Designing a Minibinder for a Desulfovibrionaceae Histidine Kinase

The target was a histidine kinase from Desulfovibrionaceae, possibly a single domain of it.

Target sequence: MIKRLLKYWRRWRDARRLERQIAPKVFVELSAELKDLARTASKVRHDEPEFQTRVTRIQKEMKQLGELAGKPEFRRLTTAKRLELRKSLLLSKAQLLESMHNAEPPTDTLQ

Starting binder sequence: MRRRRRRLELLDRLIRRISLITLGILFIIYAELNGDDPEELEDYIKEVAEGLDPEERKFFMDEFDDDFELFYFFYFRK

Co-folded model of the target and the binder:
Amino acid sequence: MIKRLLKYWRRWRDARRLERQIAPKVFVELSAELKDLARTASKVRHDEPEFQTRVTRIQKEMKQLGELAGKPEFRRLTTAKRLELRKSLLLSKAQLLESMHNAEPPTDTLQ
Amino acid sequence: MRRRRRRLELLDRLIRRISLITLGILFIIYAELNGDDPEELEDYIKEVAEGLDPEERKFFMDEFDDDFELFYFFYFRK
Repeated sequence: MIKRLLKYWRRWRDARRLERQIAPKVFVELSAELKDLARTASKVRHDEPEFQTRVTRIQKEMKQLGELAGKPEFRRLTTAKRLELRKSLLLSKAQLLESMHNAEPPTDTLQ
Repeated sequence: MRRRRRRLELLDRLIRRISLITLGILFIIYAELNGDDPEELEDYIKEVAEGLDPEERKFFMDEFDDDFELFYFFYFRK
């Protein structure tokens, strides 16, 4: 009896945690963060035209993603799809942040 | 100086890869939200395809195989 109640509570808790992890606002926030990181990356290599083109494309894509995530229709995406997309966005954010940190000159940098 | 140049090259490769991944994510979402309006979806697919070279198109097929197949069928198999 008690074991069955604990199992139902864990299922409810895990389902609620999942809903928060894949809520539309998570995608709005991730898109905004990636857009800002791309804008920062443009300052690292402002003189390379092909790099600037790709950075601008990321910014446009993340703006559109934020707009789509704000629509009620966003919930048409399945739970599995949203989890996969969230994982890809988080990985992209982490890789970009680390790569830019390693490539930037120090911030007190008038040398 | 060679370490910073190498790190800038890694950043370039990463930005190219990320720009394609984010485009694929956007494509999947857009197609799911606008699948009931084939004219809007077709216009979007055409715009995306015109912005990609052959290697970028292959990357999409490999990364987003099932979701990208309609895109490939309608625009790359003519």

Every structure and binding outcome described here was predicted by computation, and none was measured.

Mutant 1. The edits L8K and L23N both lay in the binder's first helix. Leu8 had packed against target Arg45, while Leu23 had packed against target Glu61 and shared a backbone hydrogen bond with it. With both edits made, predicted binding went down sharply, and the starting binder remained the best design so far. The mutant could not be placed reliably on the target. Lysine may have been repelled by Arg45, but the effects of the two edits could not be separated.

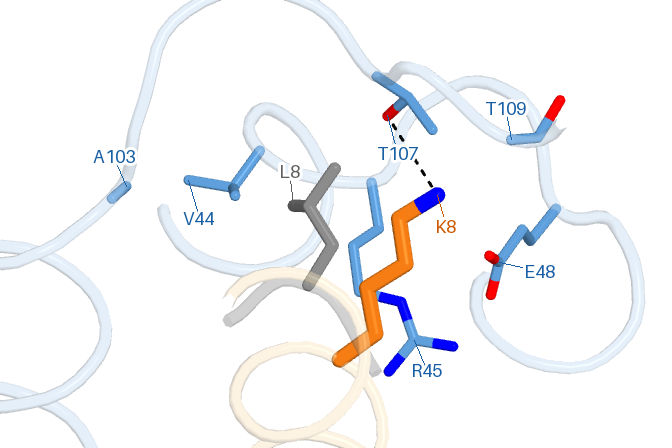
The L8K site, with the old side chain in gray, the new one in orange, and target residues including Val44, Arg45 and Glu48 in blue. Dashes in these pictures mark polar contacts in a single prediction; the text goes by what most predictions agree on, which may be fewer bonds.

Mutant 2. E56Q changed a glutamate in the binder's third helix that had formed a salt bridge with target Arg57. When this edit was applied, binding was expected to weaken greatly, and it was not kept. No dependable bound structure emerged. Glutamine is about the size of glutamate but uncharged, which suggested that the negative charge had helped hold the starting binder in place.

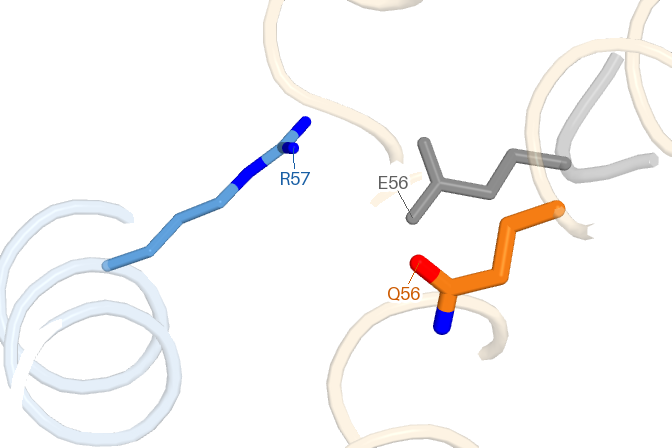
E56Q beside target Arg57.

Mutant 3. L8A and R17K altered two residues of the first helix. Leu8 had rested against target Arg45, and Arg17 had only grazed target Gln95. This mutant was predicted to bind more loosely than the best design so far and was set aside. Its position on the target was uncertain. Alanine may have been too short to cover the hydrocarbon stretch of Arg45, although R17K could also have contributed.

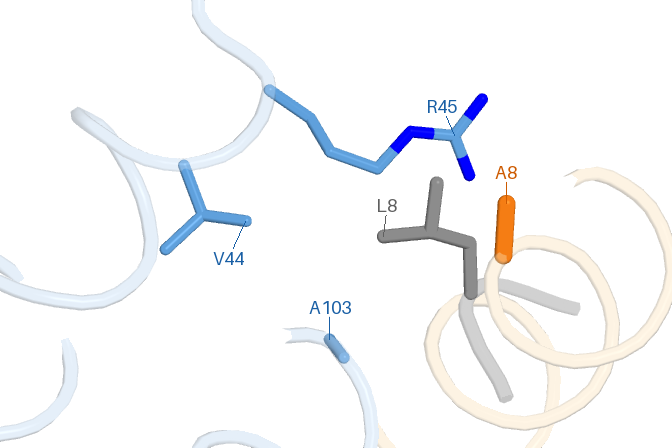
L8A with target Val44, Arg45 and Ala103.

Mutant 4. L11R was combined with L26V, farther along the first helix. Leu11 had packed against target Val44 and Phe51, and Leu26 against target Glu61, Gln64 and Leu65. In this mutant, the predicted interaction was essentially unaffected, so the starting binder was retained. Val26 kept all the leucine's partners. Arg11 gave up its hydrophobic contacts and formed a salt bridge with target Glu48, but also approached the like charge of target Arg45. Binder Leu8 and Asp12 stopped packing against that arginine, while binder Gly51 gained a backbone hydrogen bond to target Arg57. Gains and losses may have roughly cancelled.

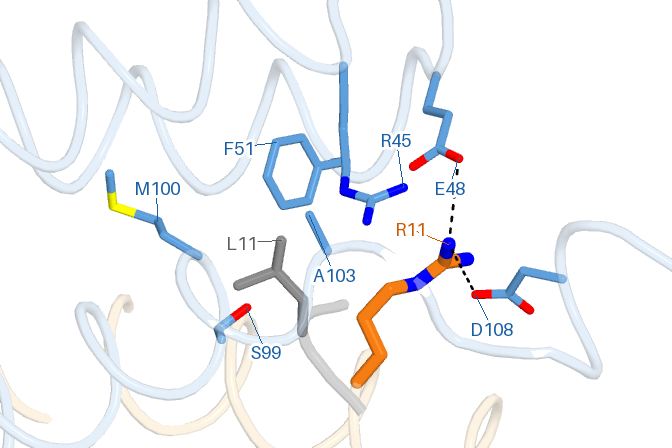
L11R among target residues including Arg45, Glu48 and Phe51.

Mutant 5. L23T replaced the first-helix leucine that had packed against target Glu61 and shared a backbone hydrogen bond with it. Predicted binding after this edit was better, and the mutant became the best design so far. Thr23 preserved the backbone bond and added another hydrogen bond to Glu61. A small hydroxyl-bearing side chain probably suited this charged neighbourhood better than leucine did. Binder Glu56 also switched its salt bridge from target Arg57 to Arg54.

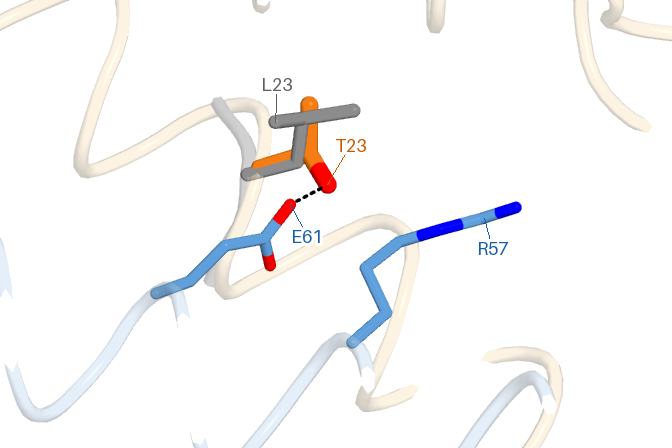
L23T with target Arg57 and Glu61.

Mutant 6. L26V and G51S were added to the binder carrying L23T. Leu26 had packed against target Glu61, Gln64 and Leu65, whereas Gly51, in the binder's second helix, had made no consistent contact. With these edits, predicted binding went up, and both were carried forward into a new best design so far. Val26 kept the same partners, and Ser51 formed a hydrogen bond with target Arg57. Binder Thr23 now packed against Arg57 too, although it lost its backbone bond to Glu61, and binder Thr22 lost contact with that glutamate. The serine hydroxyl offered a plausible explanation for the gain, but neither edit was tested alone.

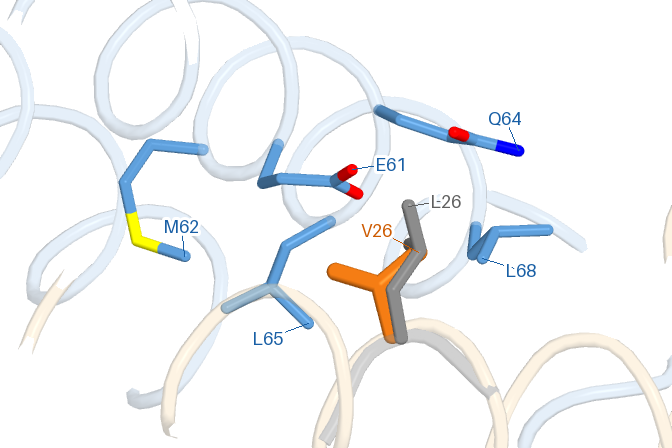
L26V with target residues including Glu61, Gln64 and Leu65.

Mutant 7. L33E lay near the end of the first helix, where Leu33 had packed against target Leu68, Glu73 and Phe74 and shared a backbone hydrogen bond with target Arg76. Once the edit was applied, binding was expected to weaken severely, and leucine was retained. The model gave no trustworthy arrangement of the complex. A carboxylate would probably be costly to bury against Leu68 and Phe74, and Glu73 could repel it.

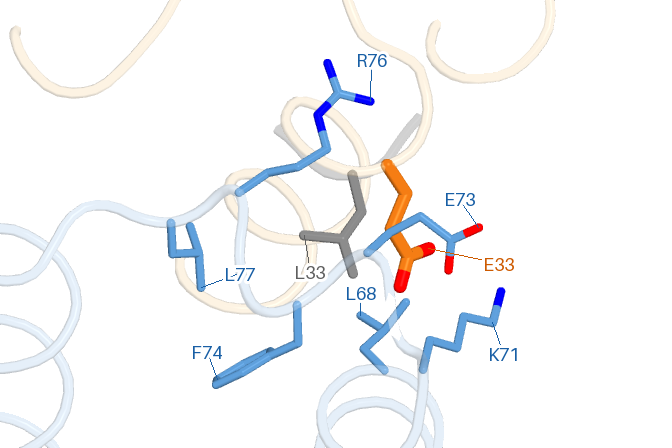
L33E laid onto the earlier design's pose, with target residues including Leu68, Glu73 and Phe74.

Mutant 8. E32D shortened an acidic side chain in the first helix that had packed against target Leu77. The mutant was predicted to bind more loosely than the best design so far and was dropped. Asp32 still touched Leu77 and gained packing and a salt bridge with target Lys81. However, binder Asp67 lost its own bridge to Lys81, and binder Leu33 lost its backbone bond to target Arg76. The new bridge therefore seemed to replace an existing one while disturbing nearby contacts.

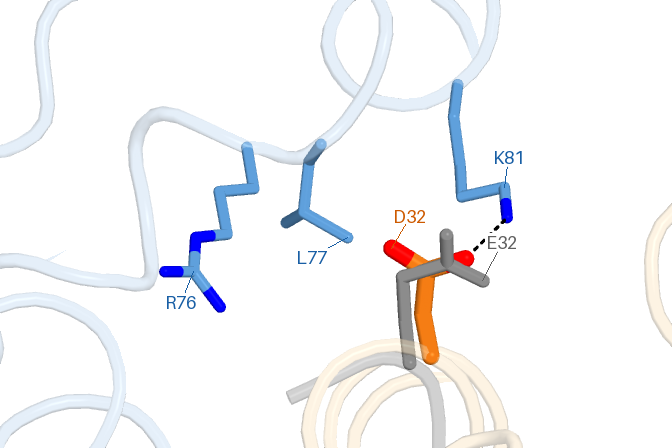
E32D with target Arg76, Leu77 and Lys81.

Mutant 9. L11R was paired with R16I in the first helix. In the best design so far, Leu11 had nestled against target Val44, Phe51, Ser99 and Ala103, and Arg16 had packed against target Arg54 despite their like charges. In this mutant, the predicted interaction was strongly disfavoured, and neither edit was kept. The binding mode could not be determined. Removing a possible repulsion evidently did not make the pair succeed. Because mutant 4 had tolerated Arg11, the loss could not be assigned to L11R alone.

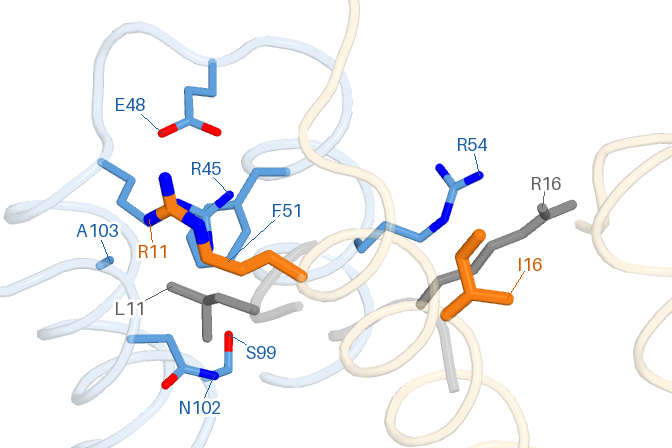
L11R and R16I with target residues including Arg45, Phe51 and Arg54.

Mutant 10. L14I exchanged a first-helix leucine, which had packed against target Gln95, for its isomer. Predicted binding afterwards was on par with that of the best design so far, which stayed unchanged. Ile14 kept Gln95 and also reached target Ser99. The site apparently accepted either shape of hydrophobic side chain, and the added contact brought no clear benefit.

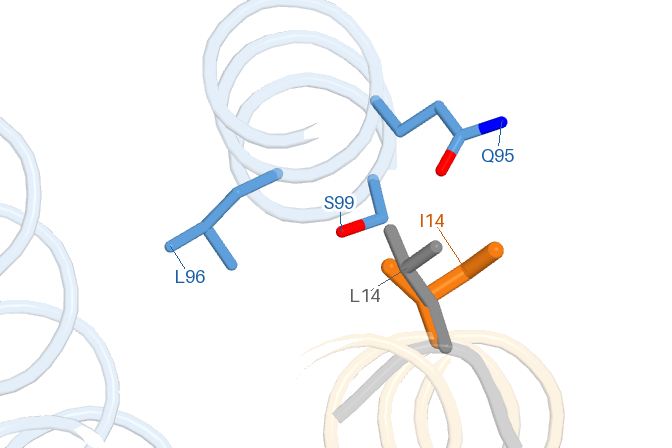
L14I with target Gln95, Leu96 and Ser99.

Mutant 11. L11R and G24R placed two arginines in the first helix. Leu11 had packed against target Val44, Phe51, Ser99 and Ala103, while Gly24 had had no regular partner. With both edits made, predicted binding went down, and the mutant was discarded. Arg24 formed a salt bridge with target Glu84. Arg11 bridged to target Glu48 and packed against target Arg45 and Glu104, but left the leucine's site and again brought two positive charges together. As in mutant 4, binder Leu8 and Asp12 stopped packing against Arg45. The new bridges may not have repaid the lost packing, though each edit's share was unknown.

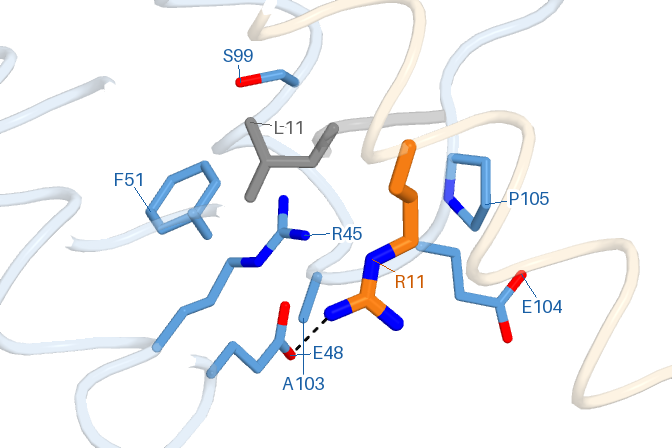
L11R with target residues including Arg45, Glu48, Phe51 and Glu104.

Mutant 12. I25T changed a first-helix isoleucine that had packed against target Leu85 and Leu89. When the edit was applied, binding was expected to weaken, so isoleucine was kept. Thr25 touched the same two leucines, and binder Thr23 gained a hydrogen bond to target Glu61. These contacts did not themselves explain the decline, but a smaller, more polar side chain probably fitted the hydrophobic patch less well.

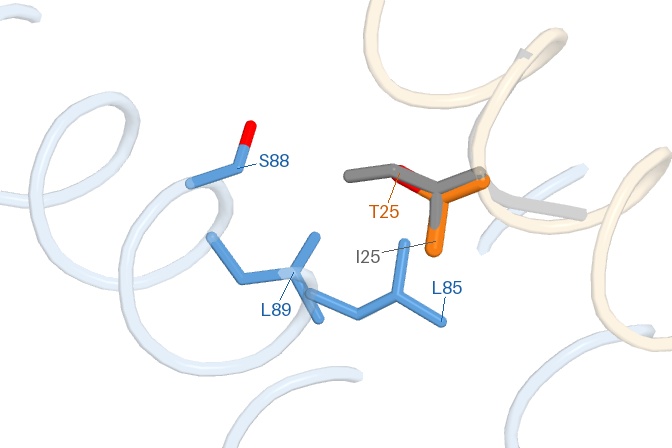
I25T with target Leu85, Ser88 and Leu89.

Mutant 13. L11R and L33E were made together, towards opposite ends of the first helix. Leu11 had packed against target Val44, Phe51, Ser99 and Ala103, and Leu33 against target Leu68, Glu73 and Phe74, with a backbone bond to Arg76. The mutant was predicted to bind far more loosely than the best design so far and was not pursued. No convincing complex was obtained. L33E alone had caused a large predicted loss in mutant 7, so it could have accounted for this one.

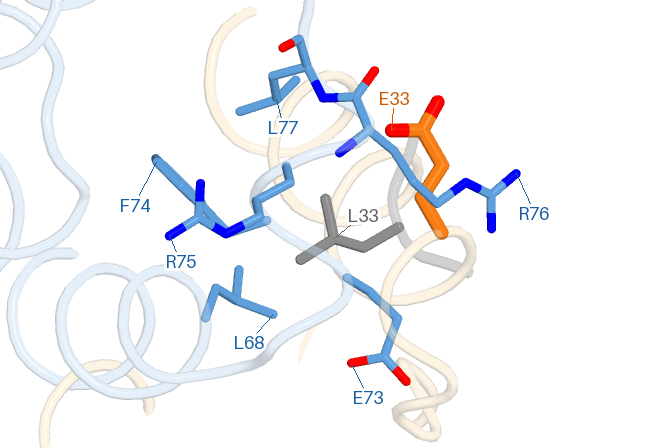
L33E laid onto the earlier design's pose, with target residues including Leu68, Phe74 and Arg76.

Mutant 14. D36L lay in the loop after the first helix, where Asp36 had formed a salt bridge with target Arg76. In this mutant, the predicted interaction was heavily disfavoured, and aspartate was retained. Leu36 found no lasting partner. Binder Thr23 lost contact with target Arg57, and binder Ile28 with target Lys81, although new contacts appeared, including a salt bridge from binder Glu32 to Lys81. The Asp36 bridge had probably helped to anchor this end of the helix.

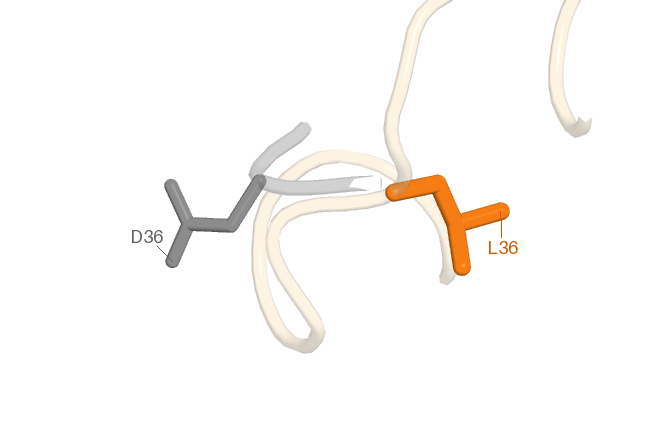
D36L with the old binder laid onto the new pose, where no target residue is close enough to be drawn.

Mutant 15. L33I replaced the leucine that had packed against target Leu68, Glu73 and Phe74 and shared a backbone bond with Arg76. Predicted binding after this edit was level with that of the best design so far, and the edit was not adopted. Ile33 preserved all of these contacts. Taken with L33E, this suggested that hydrophobic character mattered more here than exact branching.

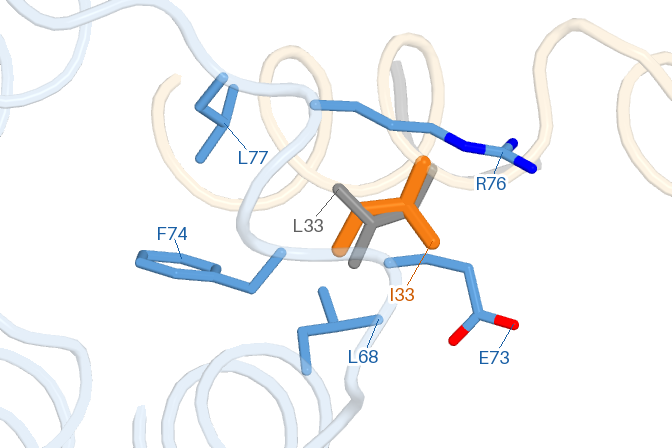
L33I with target residues including Leu68, Glu73 and Phe74.

Mutant 16. I25M put a longer, unbranched side chain in place of the isoleucine that had packed against target Leu85 and Leu89. With this edit made, predicted binding went down steeply, and it was not kept. Met25 touched both leucines and also target Ser88. Binder Thr23 shifted from target Arg57 to Glu61, and binder Ser51 lost its hydrogen bond to Arg57. Methionine may have nudged the binder out of position. Together with I25T, the result suggested that this site needed both hydrophobicity and a compact shape.

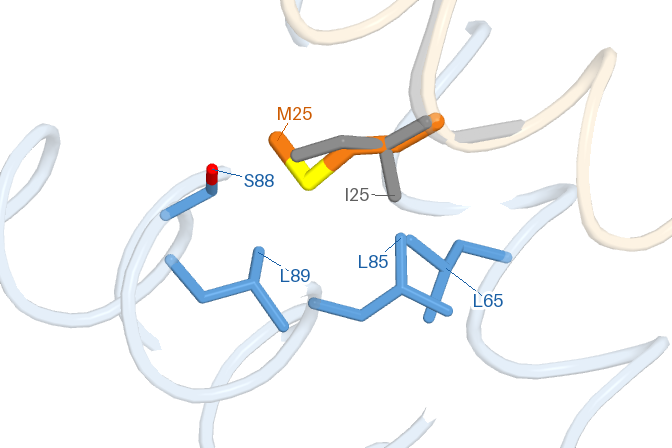
I25M with target Leu65, Leu85, Ser88 and Leu89.

The best design overall was mutant 6, carrying L23T, L26V and G51S. Its interface was modelled with confidence, and it was predicted to bind far better than the starting binder.

Final binder sequence: MRRRRRRLELLDRLIRRISLITTGIVFIIYAELNGDDPEELEDYIKEVAESLDPEERKFFMDEFDDDFELFYFFYFRK

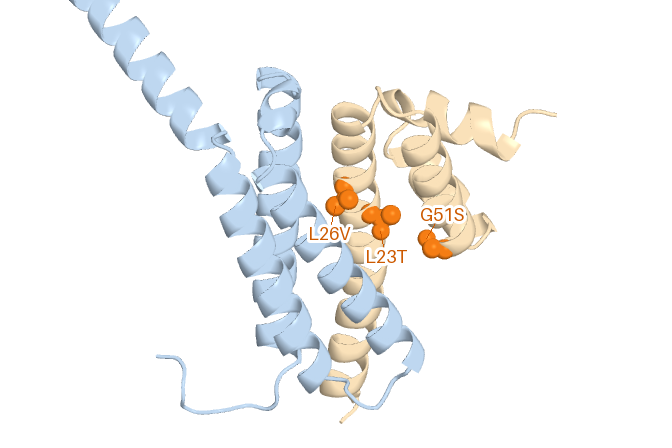
The whole final complex, with the target in pale blue, the binder in pale orange, and side chains that differ from the start as orange spheres.

For this target, the predictions favoured one long binder helix laying hydrophobic side chains along the target's helices. Binder Leu11 and Ile15 covered the region around target Phe51, Ile18 met Ile58 and Leu96, and Ile25, Ile28, Ile29 and Leu33 covered the patch containing Leu68, Phe74, Leu85 and Leu89. Of these, positions 15, 18, 28 and 29 were never varied. Isoleucine was preferred at 25, either leucine or isoleucine served at 14 and 33, and valine was accommodated at 26.

At the polar margins, the predictions favoured small hydroxyl-bearing residues near target Arg57 and Glu61, namely Thr23 and, less certainly, Ser51. They also favoured keeping Asp36 opposite target Arg76, and glutamate rather than aspartate at 32. Glu56 mattered in the starting binder, although it made no steady contact in the final model.

The edits to avoid, on these predictions, were an acidic residue at 33, threonine or methionine at 25, and removal of the charge at 36 or 56. Arginine at 11 and replacements of Leu8 never appeared in an improved mutant, though they were tested only alongside other edits. A new salt bridge was no assurance of better predicted binding when existing contacts were lost with it.